A phenylalanine, set in a loop just beyond a helical leucine, marked the site that our nanobody faced on magnesium chelatase subunit ChlI from Bacillaceae. Every structure and binding outcome here was a computational estimate, and none was measured.

The target sequence was: MSAKVTCIGLKGLDGYRVQVEAEVTEGVESMVVVGLPDASVKESKERVSAAVRNLGFSLVDQKVVNLSPGEQKKNGPLFDPAIALGVLKSGGFLKGEIPENTAYIGAVSLDGSVIPVEGMTAAVLAAGRLGIERLFLPFDPDVPDISVRGLELVYISHI

The starting nanobody was: ELQLVESGGGLVQAGGSLTVSCAASGFTISDYVMGWSRQAPGKERELVAGINLKDRTFYADTVKGRFTISRDNAKNTLYLQMNSLKPEDTAMYYCARYLLDVGSLGLQVYWGQGTQVTVSG

Numbering ran sequentially along each chain, not by an antibody scheme, and residues belong to the binder unless called the target's. Each round was compared with the parent sequence, the best design up to that point.

Round one tried Y98F in CDR3, where the tyrosine rested against that phenylalanine, target F57. The predicted effect on affinity was essentially none, so the parent sequence stayed. The new ring kept the contact, suggesting that the hydroxyl was dispensable.

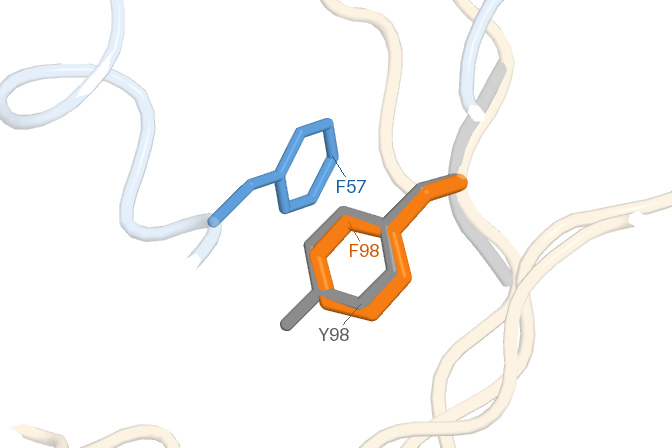
Y98F beside target F57, with the old side chain gray, the new one orange and the target blue. Dashes in these pictures mark polar contacts in a single prediction; the discussion ignores those that don't recur across predictions.

Round two made S30G in CDR1, at a serine with no lasting target contact. With S30G, the binder's modelled hold was about the same, and the substitution was dropped. Glycine made no steady contact either, so this position probably lay outside the interface.

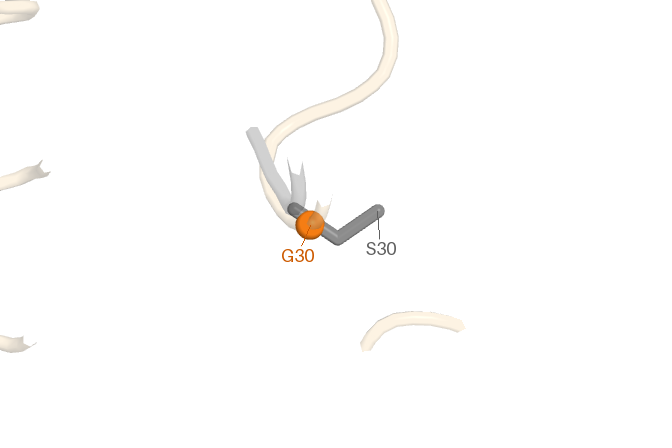
S30G, with no target residue near enough to draw.

Round three brought F58Y to CDR2, where the phenylalanine nestled against target F57, L59 and F93. What F58Y produced was far weaker predicted binding, and it was discarded. Tyrosine lost all three contacts and only grazed target S58. A hydroxyl is costly to bury without a partner, which may have driven the ring off this greasy patch.

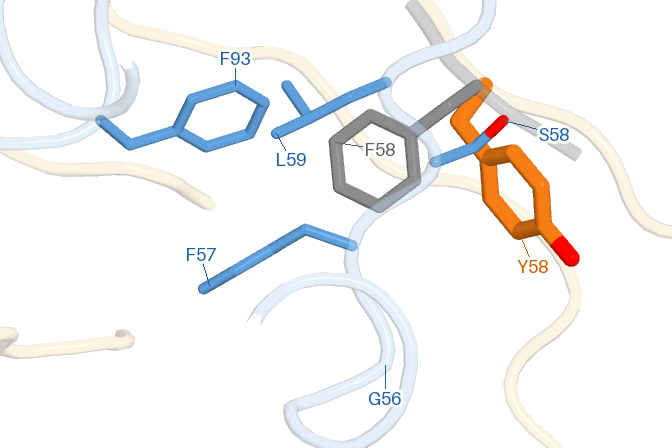
F58Y with target G56, F57, S58, L59 and F93.

Round four paired F58M, at that same ring, with G106I in CDR3, where glycine brushed target H158 and I159. The pair weakened computed binding and was set aside. Methionine retained only target F93, isoleucine found no stable partner, and V33, L100 and L107 each lost hydrophobic packing. A flexible chain may have replaced the flat ring poorly, though either substitution could have been responsible.

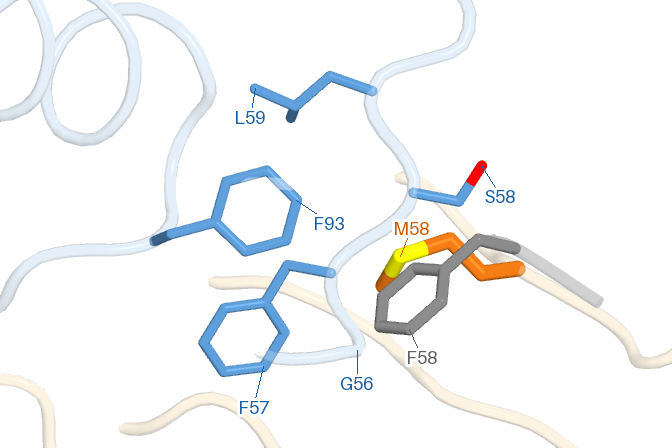
F58M with target G56, F57, S58, L59 and F93.

Round five combined F58K, again at the ring on the hydrophobic patch, with L99Q in CDR3, where leucine leaned on target K95. Together they made the nanobody bind far worse in the prediction, and neither was kept. The complex could not be modelled reliably, so new contacts could not be read. A charge facing nonpolar residues was a plausible cause, but it was not tested alone.

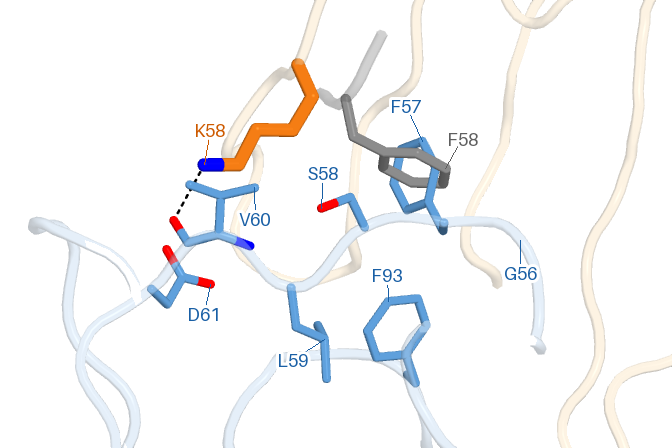
F58K with target G56 through D61 and F93.

Round six changed only the leucine against target K95, through L99I. This variant's predicted binding paralleled that of the parent sequence, which stood. Isoleucine made no persistent contact, so the leucine's packing apparently counted for little, unless a new hydrogen bond from R56 to the backbone of target V60 compensated.

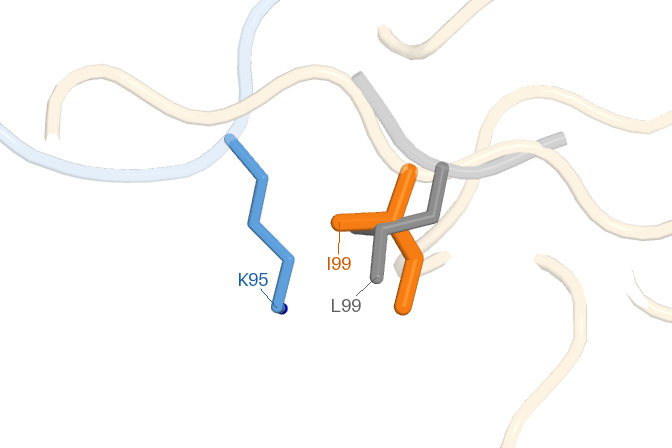
L99I beside target K95.

Round seven tried V102G in CDR3, where valine lay against target L94, G96, E97 and I98. The predicted effect on affinity was beneficial, and this became the parent sequence. Glycine gave up that packing, and its backbone hydrogen-bonded to target Y104, on a strand. Removing the branched side chain probably let the loop settle within reach of the tyrosine.

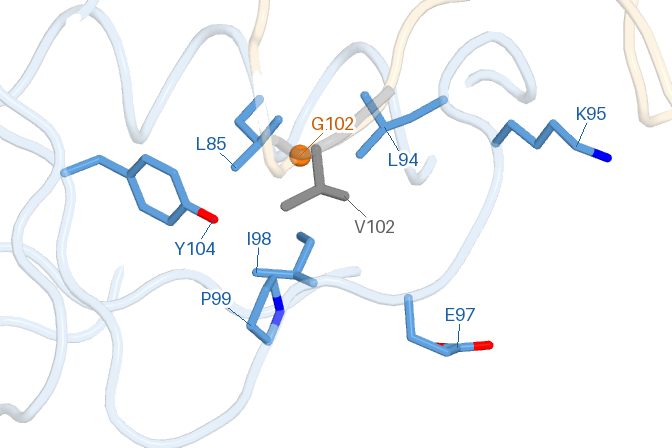
V102G among target L85, L94, K95, E97, I98, P99 and Y104.

Round eight joined V33F, at a CDR1 valine touching target F57 and F93, with S104L, at a CDR3 serine lacking a steady partner. With both, the modelled hold was roughly unchanged, and neither was adopted. F33 met the same two rings, while L104 reached target L85, Y104, I156 and I159. Losses elsewhere, including the contact of F58 with target F57, may have offset the added packing.

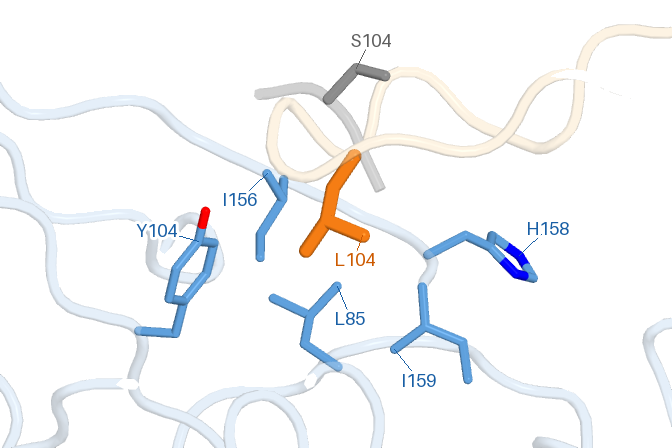
S104L with target L85, Y104, I156, H158 and I159.

Round nine made L99N, at the leucine on target K95, and G102A, at the glycine bonded to target Y104. What they produced was much the same predicted binding, so the parent sequence remained. Asparagine only skimmed target K95, and alanine preserved the backbone hydrogen bond. Position 102 seemed to have room for a methyl group.

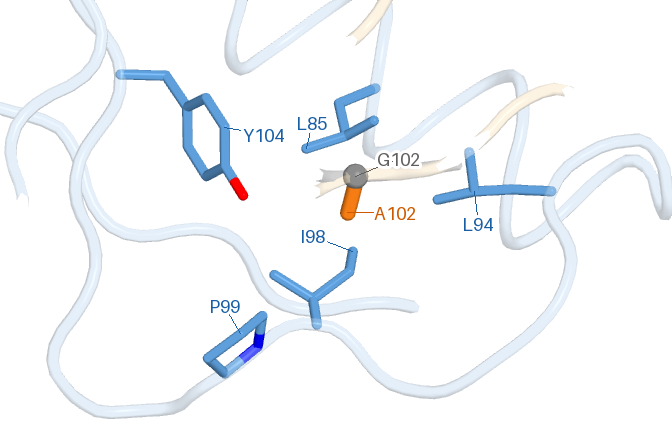
G102A with target L85, L94, I98, P99 and Y104.

Round ten tried L100W in CDR3, where leucine touched target L88 and L94 and paired its backbone with that of target K95. L100W left computed binding about where it was and was not retained. Tryptophan kept those interactions and added target L55, F57 and F93, but other contacts went, including L105 against target Y104. The larger ring apparently redistributed packing without a net gain.

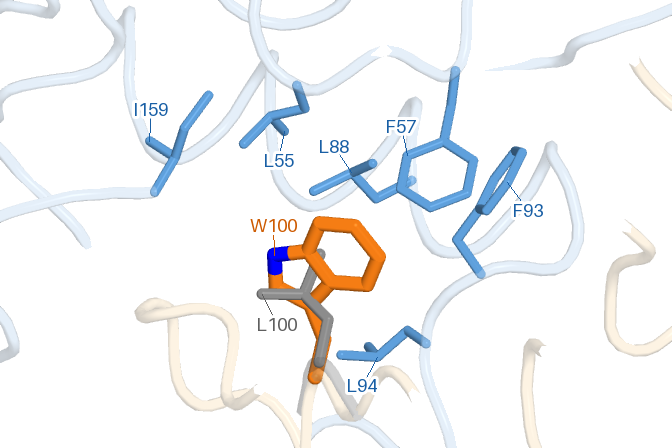
L100W among target L55, F57, L88, F93, L94 and I159.

Round eleven introduced G103N, at a CDR3 glycine that just reached target F136. It made the nanobody bind better in the prediction and entered the parent sequence. Asparagine lightly touched target P99, R134 and F136. An amide might suit that partly polar edge, but such faint contacts did not really explain the gain.

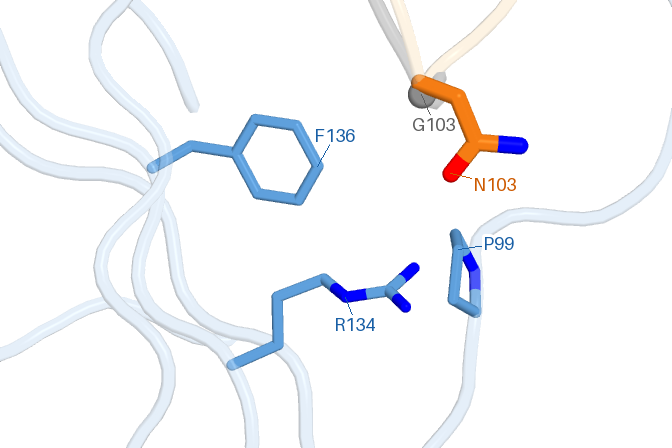
G103N near target P99, R134 and F136.

Round twelve combined G102A, at the glycine bonded to target Y104, with G106P, at the one brushing target H158 and I159. This variant outperformed the parent sequence in predicted binding and replaced it. Alanine kept the hydrogen bond and added packing against target I98, while proline settled on target H158. Nearby, N103 pressed against target P99, and L107 formed a main-chain hydrogen bond with target I159. Replacing two flexible glycines may have steadied CDR3 in a fitting shape, although neither substitution was tested alone.

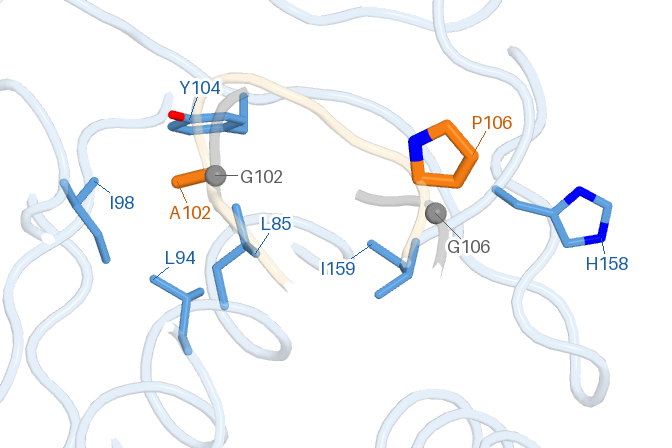
G102A and G106P with target L85, L94, I98, Y104, H158 and I159.

Round thirteen made Y98K, at the tyrosine resting on target F57. No appreciable effect on affinity was predicted, and tyrosine stayed. Lysine still lay against that ring and also hydrogen-bonded to the backbone of target G56. With tyrosine, phenylalanine and lysine all tolerated, a stretch of hydrocarbon seemed sufficient here.

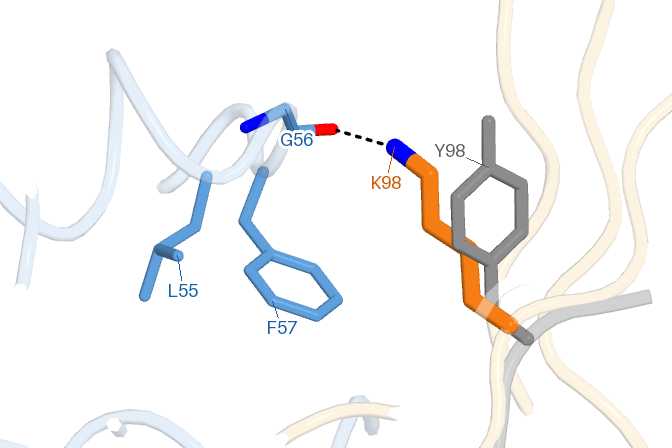
Y98K with target L55, G56 and F57.

Round fourteen tried N52H in CDR2, where asparagine hydrogen-bonded to the backbone of target G91 and touched target G92 and F93. With N52H, the modelled hold loosened greatly, and the substitution was rejected. Histidine kept the packing but lost the bond, and neighbouring L53 lost its own backbone bond to target G92. The bulkier ring probably disrupted a close fit between the two loops.

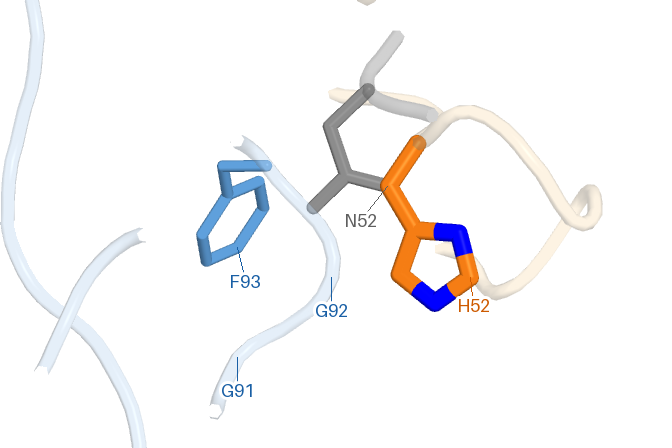
N52H with target G91, G92 and F93.

Round fifteen made L105G in CDR3, where leucine sat against target L85, Y104 and I156. What L105G produced was weaker predicted binding, so leucine remained. Glycine held no steady contact, and P106 came away from target H158. Uncovering that hydrophobic surface, and perhaps loosening the loop, was the likely cost.

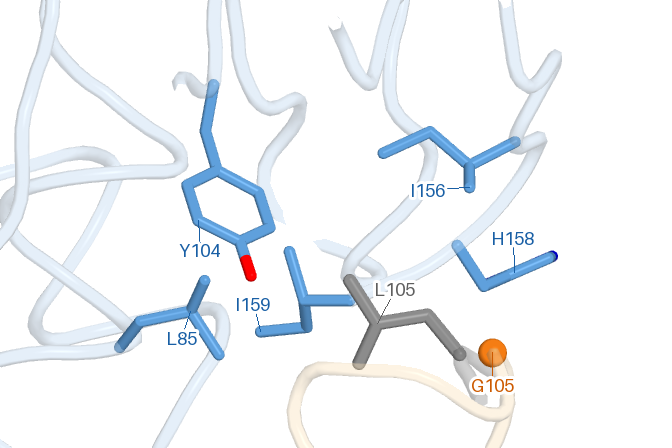
L105G with target L85, Y104, I156, H158 and I159.

The best design therefore came from round twelve. It differed from the start by V102A, G103N and G106P, and was predicted to bind far better. In its confidently modelled interface, N103 also hydrogen-bonded to target R134.

Its sequence was: ELQLVESGGGLVQAGGSLTVSCAASGFTISDYVMGWSRQAPGKERELVAGINLKDRTFYADTVKGRFTISRDNAKNTLYLQMNSLKPEDTAMYYCARYLLDANSLPLQVYWGQGTQVTVSG

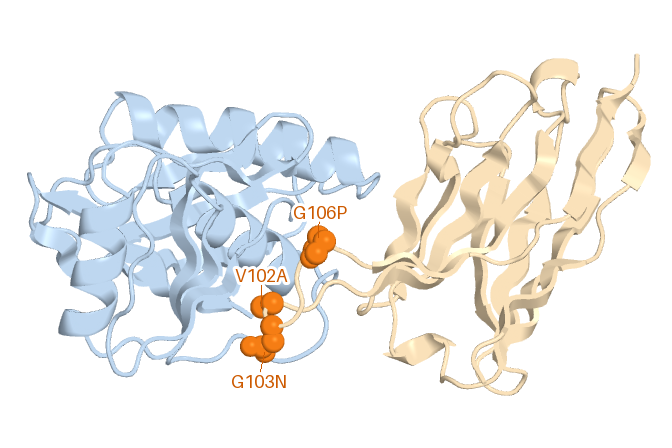
The whole final complex, with the target pale blue, the binder pale orange and the side chains from V102A, G103N and G106P as orange spheres.

So what did this target want? In CDR2, the predictions favored phenylalanine at 58 against target F57 and F93, and a compact asparagine at 52 bonding to the target's loop backbone. In CDR3, they favored leucine at 105 on target L85, Y104 and I156, a small residue at 102, asparagine at 103, and proline at 106 together with alanine at 102. Leucine sufficed at 100, its backbone paired with target K95, while positions 30, 98 and 99 appeared forgiving. Extra bulk at 33, 100 and 104 brought no predicted benefit. The things to avoid were histidine at 52, a missing side chain at 105, and replacing the plain ring at 58, above all with something polar.